# Fitting a minibinder to an aromatic and acidic surface

The site on this target, a DUF2716 domain-containing protein, mixes tyrosine and tryptophan rings with aspartate and glutamate side chains. Rings offer surface to pack against, but covering a nearby carboxylate strips away its water, which is costly without a polar partner. A 69-residue minibinder faces this problem with two helices.

Target sequence: MEEDAYMELEGAEYVKAADSFRSKFHFHPSYYSEEWPSIREPKPSFTWSLLEIMNDPIEESMEGVKVSRLQSMIEQGISVCTPPGGWVYSIDWYHEAIRFQPRSVGGSGQRRWPGSIFPDGDYYIYVSEDLSFGTFAHPWEKTLCIFGGELISLVYEGVTAIVGSPVRRDGHHIVDAE

Starting binder: MDRTQEHVFHQTEDYLDFRGVDARIYPEDDTLIIELDDGSELRLSKDMTLEEQMRAFKNFFRQYKKRNQ

The two are predicted to dock like this:
């Protein structure tokens, strides 16, 4: 019985998730690059560019492996950060939000995780119920922001190994060390 | 076009391009017209908010996918 582990948000719960995210992160969609990344990236957070894994047709099978590894790593990190029976929101901005139990989705015989960490012309968001950890993918900057101290500690090394060093920390561009 | 229409124009264009769907997107009076390669058409009024326009587009594209699966 897995129906209760995955549900589209309605009514007050939808309003709570969407408005709380918008309010806490100052989310404002904008095509204008001076307003990117369209959120106030929280502390702690790191943001990586996804450009290097999203471009090459002949390397699509190699890129596909990297994309799958990255998605799986993030799914596992979010699952570890979420208590048993706990919930996460997947928000496909402008469309719908889904509440699901990370520890009961994506395994053998279970349905796939909703949403994605890969921007494809839209904003994708995973966020814990208390908004303390999650991910934000920006469609035109082609970036992935990961926030929450425990989640970062679990995935930082692996994400960096796949896509290179982060470009921002706590909302500020990282200046290369000497 | 005003700033909201420009955003909608560019986001819908990018959204469709990323998915390999050919489309014509152009303004006509106070309306943004989106014509997909199956002949279907969506009209988005300037009187709609950004969120309303993008939601209408996402619903329109879902119907397109059903027709062309």

All structures and outcomes here are computed, not measured. Each step mutates the current lead, the best design so far, and its mutations are kept only if the variant improves on it.

## Charged contacts on the two helices

Step 1. In the K58L variant, predicted recognition of the target is far poorer than in the starting design. Binder Lys58, on helix 2, forms salt bridges with target Asp92 and Asp122 and rests against His95. Leucine cannot pair with either acid, which probably explains why the variant has no reliable docked position.

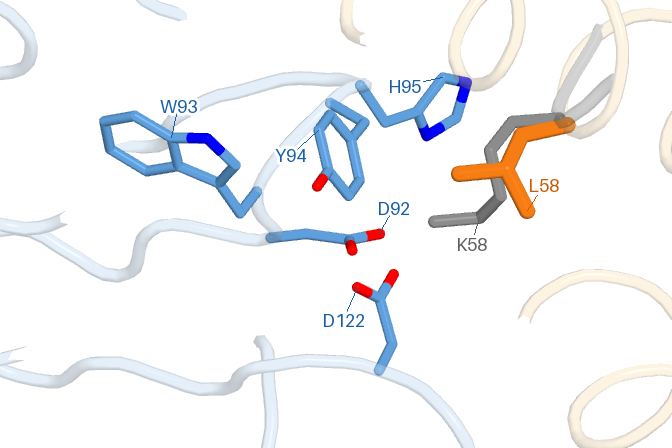
K58L overlaid on the earlier pose, with the old side chain gray, the new one orange, and target residues including Asp92, His95 and Asp122 blue. Only one of the repeated predictions is pictured each time, with dashes for its possible hydrogen bonds; the discussion ignores those that don't recur across predictions.

Step 2. The R3E+D14N variant, set against the current lead, is a weaker predicted binder. On helix 1, Glu3 still touches target Tyr32 but loses arginine's salt bridges to Glu34 and Glu35. Binder Asn14 trades a hydrogen bond to target Trp140 for bonds to Lys142 and the Pro139 backbone. Placing an acid near two others is a plausible cost.

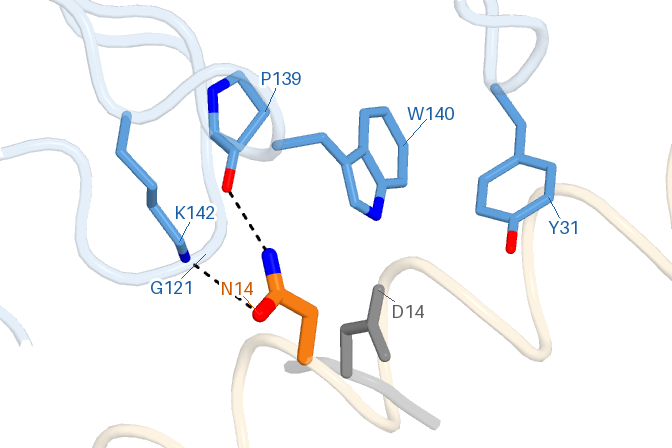
D14N beside target Pro139, Trp140 and Lys142.

Step 3. Should the binder carry R3Q+L50F, its affinity is expected to fall sharply. Glutamine lacks the charge of binder Arg3, while phenylalanine adds bulk on helix 2 where Leu50 only grazes target Pro29 and Tyr94. The complex is too uncertain to show what either new residue does.

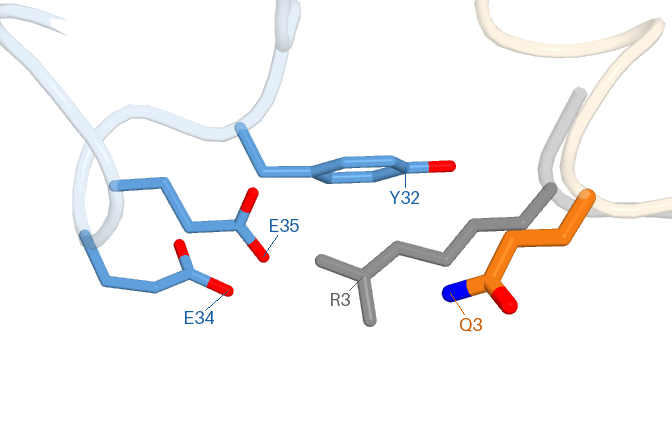
R3Q overlaid on the earlier pose, near target Tyr32, Glu34 and Glu35.

Step 4. Here R3M+E6R greatly lowers predicted binding. Methionine cannot form the salt bridges of binder Arg3, and Arg6 replaces a glutamate that hydrogen-bonds to target Tyr32. No dependable arrangement emerges, so an arginine one turn along the helix apparently does not stand in for the original.

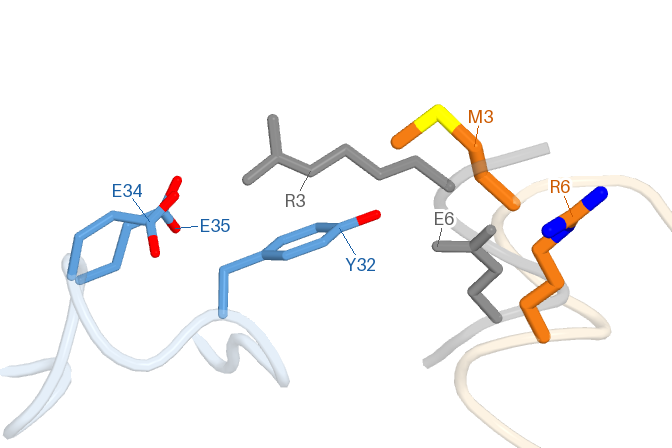
R3M+E6R with target Tyr32, Glu34 and Glu35.

Step 5. With K58A+R62E, modelled recognition is far poorer than in the current lead. Alanine removes the bridges to target Asp92 and Asp122, and glutamate replaces an arginine that hydrogen-bonds to target His95. Helix 2 becomes more negative opposite an acidic patch, a likely reason the binder cannot be placed reliably.

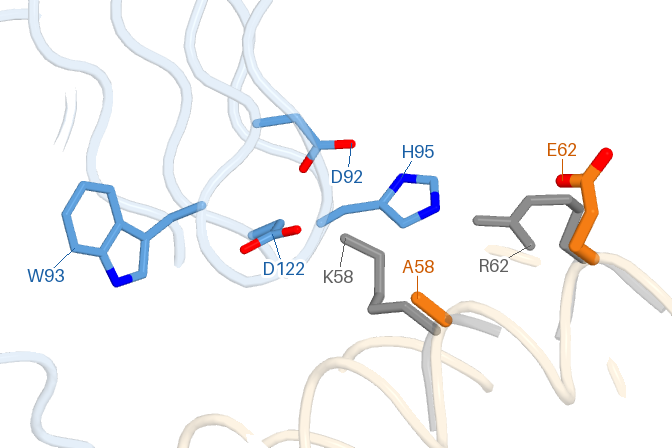
K58A+R62E on the earlier pose, beside target Asp92, His95 and Asp122.

Step 6. The R3W+R19E variant is predicted to be a much weaker binder than the current lead. Binder Arg19 holds target Asp120 through a salt bridge and a backbone hydrogen bond, and glutamate would be expected to repel it. With Arg3 also gone, helix 1 loses a positive charge at each end, and its placement becomes uncertain.

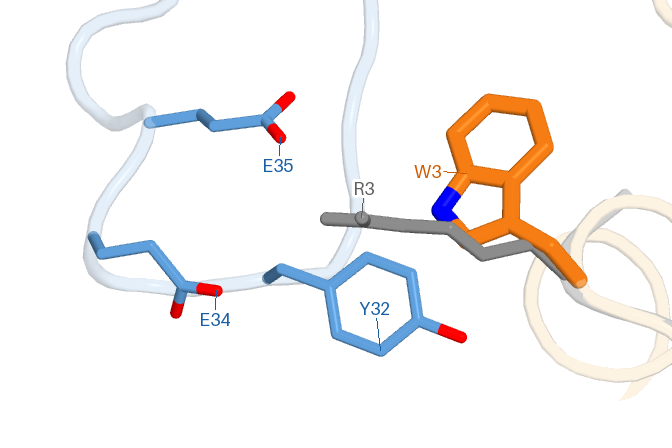
R3W on the earlier pose, beside target Tyr32, Glu34 and Glu35.

## Along the target's loops

Step 7. With H7T+F18Y, the binder's affinity is expected to rise. Binder His7 lies against target Pro29, Ser30, Tyr31 and Trp140, whereas the smaller Thr7 touches Ser30 and hydrogen-bonds to the Tyr31 backbone. Binder Tyr18 gives up phenylalanine's contact with target Met54, keeps Asp120, and adds Gly121 and a hydrogen bond to Lys142. Either new hydroxyl could account for the gain, and both mutations are carried forward.

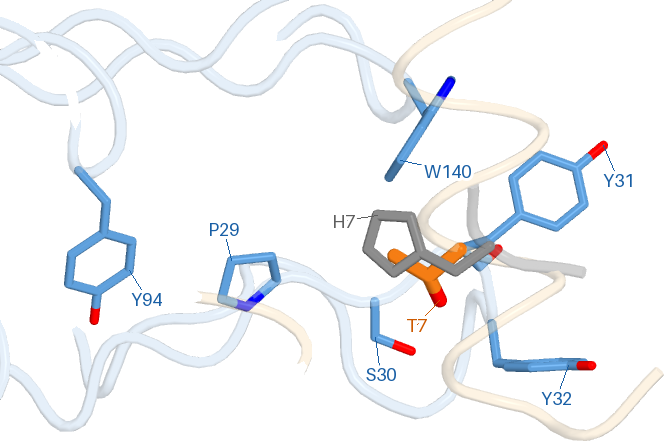
H7T among target Pro29, Ser30, Tyr31 and Trp140.

Step 8. Here T7Q+E51L lowers computed binding. The longer Gln7 shifts the backbone hydrogen bond from target Tyr31 to Pro29. Binder Glu51 leans on target Tyr94, but Leu51 hardly reaches that ring or Trp93. The shifted bond or the looser packing may be responsible.

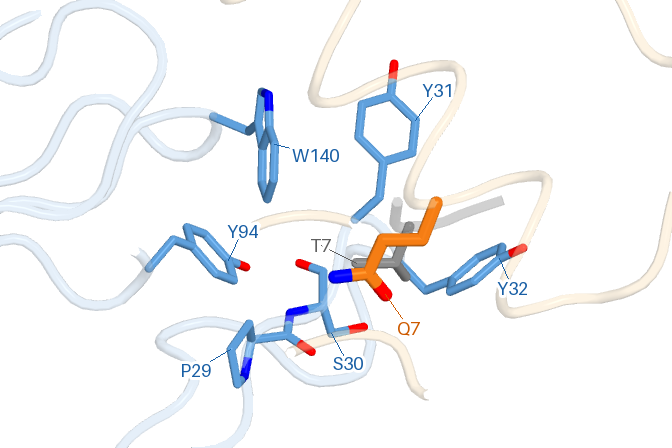
T7Q beside target Pro29, Ser30 and Tyr31.

Step 9. In the K58L+N59L variant, predicted recognition is far poorer than in the current lead. Binder Lys58 by now hydrogen-bonds to the target's Trp93 backbone as well as pairing with both aspartates, and binder Asn59 hydrogen-bonds to target His95. Leucine side chains can make none of these bonds. No trustworthy complex results, as with K58L alone.

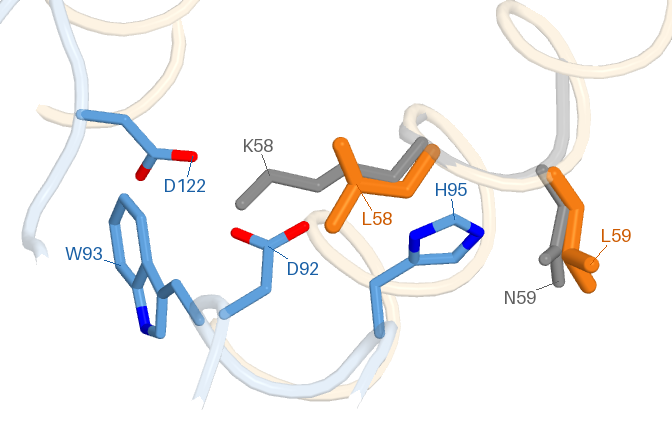
K58L+N59L overlaid on the earlier pose, with target Asp92, Trp93, His95 and Asp122.

Step 10. The E6I+E51M variant, set against the current lead, is a stronger predicted binder. Ile6 loses the hydrogen bond to target Tyr32 but stays against it. Met51, unbranched and flexible, reaches target Trp93 as well as Tyr94, and binder Gln11 gains contacts with target Tyr94 and Tyr123. Nonpolar side chains probably suit these rings better than carboxylates do. Both mutations join the current lead, their separate contributions unknown.

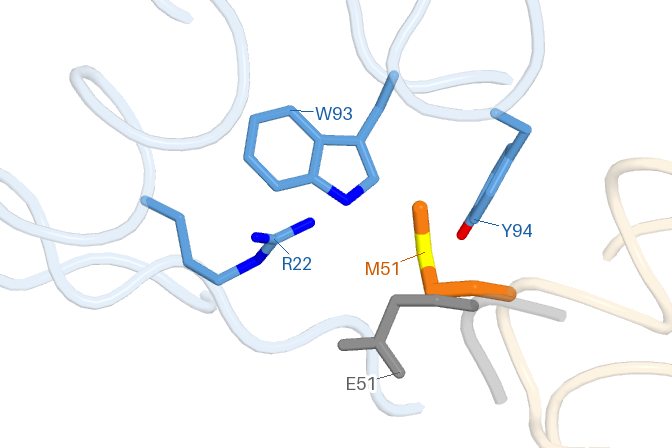
E51M with target Arg22, Trp93 and Tyr94.

## Around target Trp93 and Trp140

Step 11. Should the binder carry D14T+R55N, its predicted affinity drops steeply. Thr14 keeps aspartate's hydrogen bond to target Trp140 and adds packing there. Binder Arg55 only brushes target Tyr14, Tyr94 and His95, and Asn55 brushes Tyr14 alone. These local changes hardly explain so large a loss, although binder Gln11 also loses hydrogen bonds to target Tyr94 and Asp122.

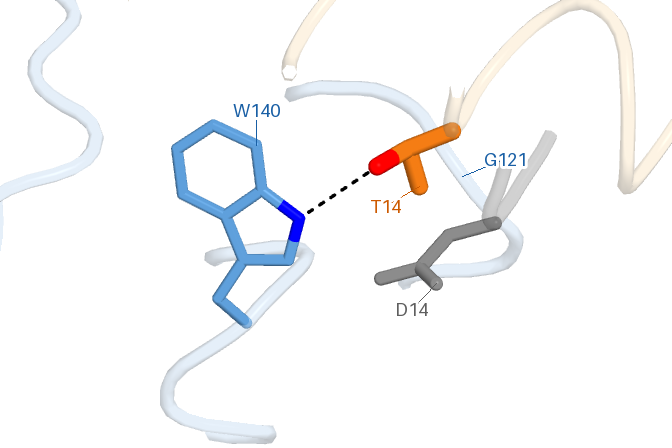
D14T beside target Gly121 and Trp140.

Step 12. Here R3N+D14I lowers modelled binding severely. Asparagine is short and uncharged where arginine pairs with target Glu34 and Glu35, and the isoleucine side chain cannot hydrogen-bond to target Trp140. Either loss could matter, and the docking is too doubtful to reveal new contacts.

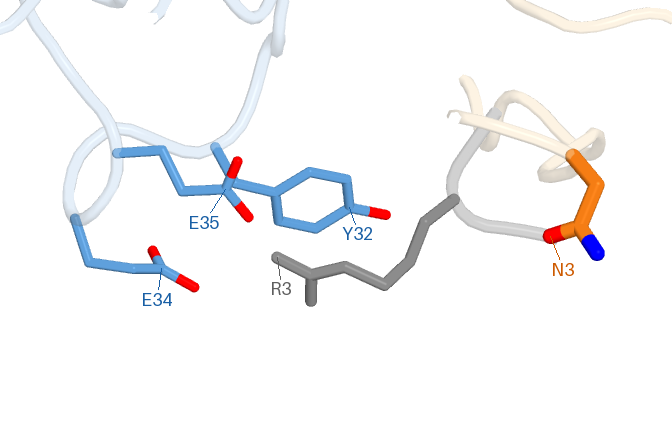
R3N on the earlier pose, near target Tyr32, Glu34 and Glu35.

Step 13. In the R3H+Q11Y variant, computed recognition is far poorer than in the current lead. His3 keeps contact with target Tyr32 but offers a hydrogen bond to Glu35 in place of the salt bridges. Binder Gln11 hydrogen-bonds to target Tyr94 and Asp122 and touches Tyr123 and Trp140. Tyr11 retains the Asp122 bond and lies against Trp93 and Trp140. The lost salt bridges are a reasonable suspect, though the tyrosine may contribute.

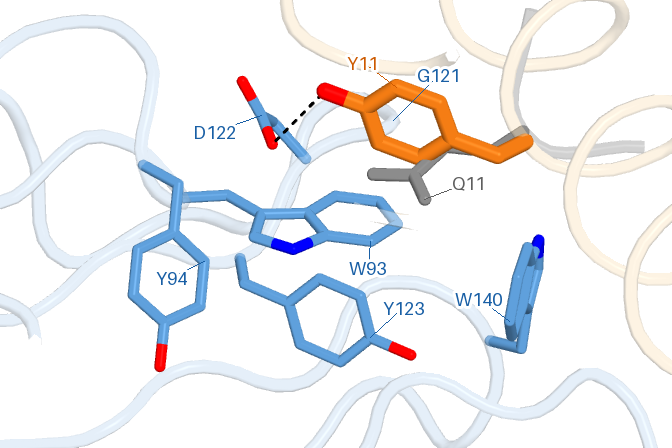
Q11Y among target Trp93, Tyr94, Asp122 and Trp140.

Step 14. The Q11F variant is a stronger predicted binder than the current lead, and replaces it. Phe11 gives up glutamine's hydrogen bonds and settles against target Trp93, Asp122 and Trp140. Nearby, binder Met54 gains contact with target Trp93 as binder Met51 loses it. This mutation is made alone, so it earns the credit. Seating a ring against the tryptophans appears to be worth more than the lost polar bonds.

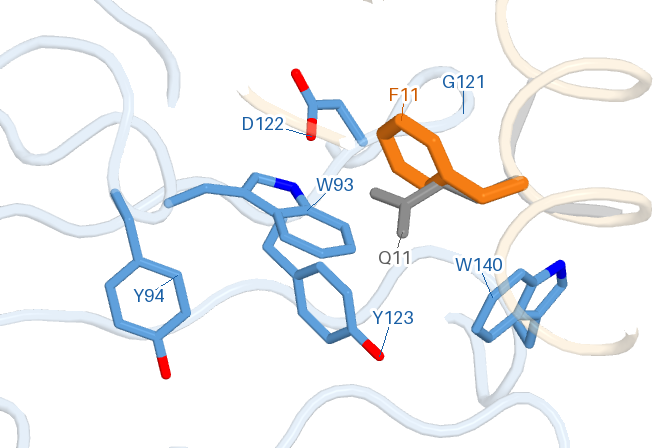
Q11F with target Trp93, Asp122 and Trp140.

Step 15. With F11I+Y15F, affinity is expected to fall a long way. Ile11 still touches both target tryptophans but no longer Asp122. Binder Phe15 meets Asp122 as tyrosine does, while binder Tyr18 loses its bond to target Lys142. A branched aliphatic group may fill position 11 less well than a flat ring, but the missing hydroxyl at position 15 cannot be excluded.

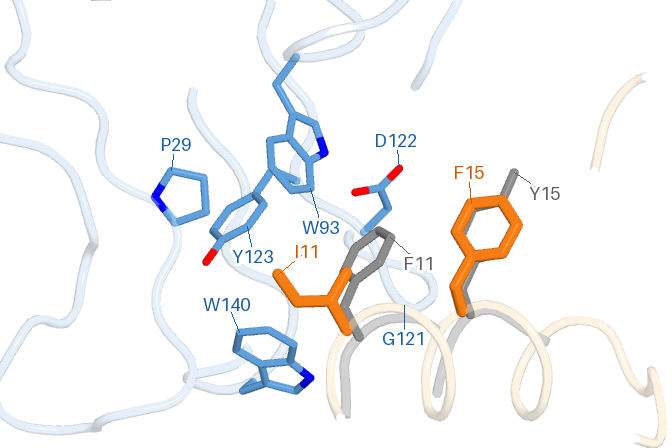
F11I+Y15F beside target Trp93, Asp122 and Trp140.

Step 16. Here L50Y+R55E greatly lowers predicted binding. In the current lead, Leu50 nestles against target Pro29 and Trp93, and binder Arg55 hydrogen-bonds to the target's Tyr94 backbone. Tyrosine may crowd the first spot, and glutamate cannot donate a hydrogen bond as arginine does. Without a credible bound structure, both explanations remain tentative.

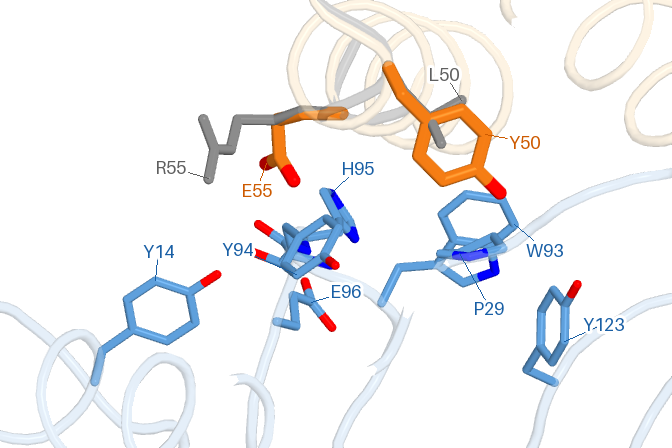
L50Y+R55E overlaid on the earlier pose, near target Pro29, Trp93 and Tyr94.

## What the target wants

The best design is that of step 14. It carries E6I+H7T+Q11F+F18Y+E51M, has a confidently modelled interface, and is predicted to bind far better than the start.

Its sequence: MDRTQITVFHFTEDYLDYRGVDARIYPEDDTLIIELDDGSELRLSKDMTLMEQMRAFKNFFRQYKKRNQ

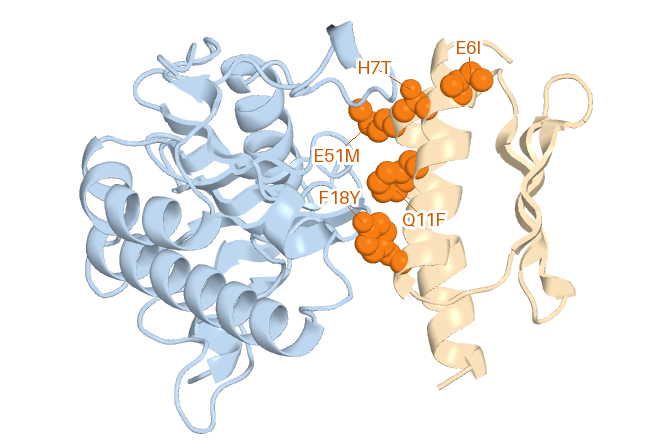
The whole final complex, with the target pale blue, the binder pale orange, and side chains that differ from the start as orange spheres.

The predictions favor nonpolar side chains against the target's rings: phenylalanine at binder position 11 for Trp93 and Trp140, isoleucine at 6 for Tyr32, and methionine at 51 for Tyr94, with binder Leu50 and Met54 also covering Trp93. They favor hydroxyl-bearing Thr7 and Tyr18, tested as a pair, and the retention of binder Asp14 and Arg55 as hydrogen-bond partners.

They also favor positive charge opposite the target's acids. The clearest case is binder Lys58, facing Asp92 and Asp122. Binder Arg3, Arg19 and Arg62 pair with target Glu34, Asp120 and Glu96 respectively, and every variant replacing one of them fares worse, though always alongside another mutation. On these predictions, avoid neutralizing or reversing those charges, and be wary of an aromatic ring at position 50.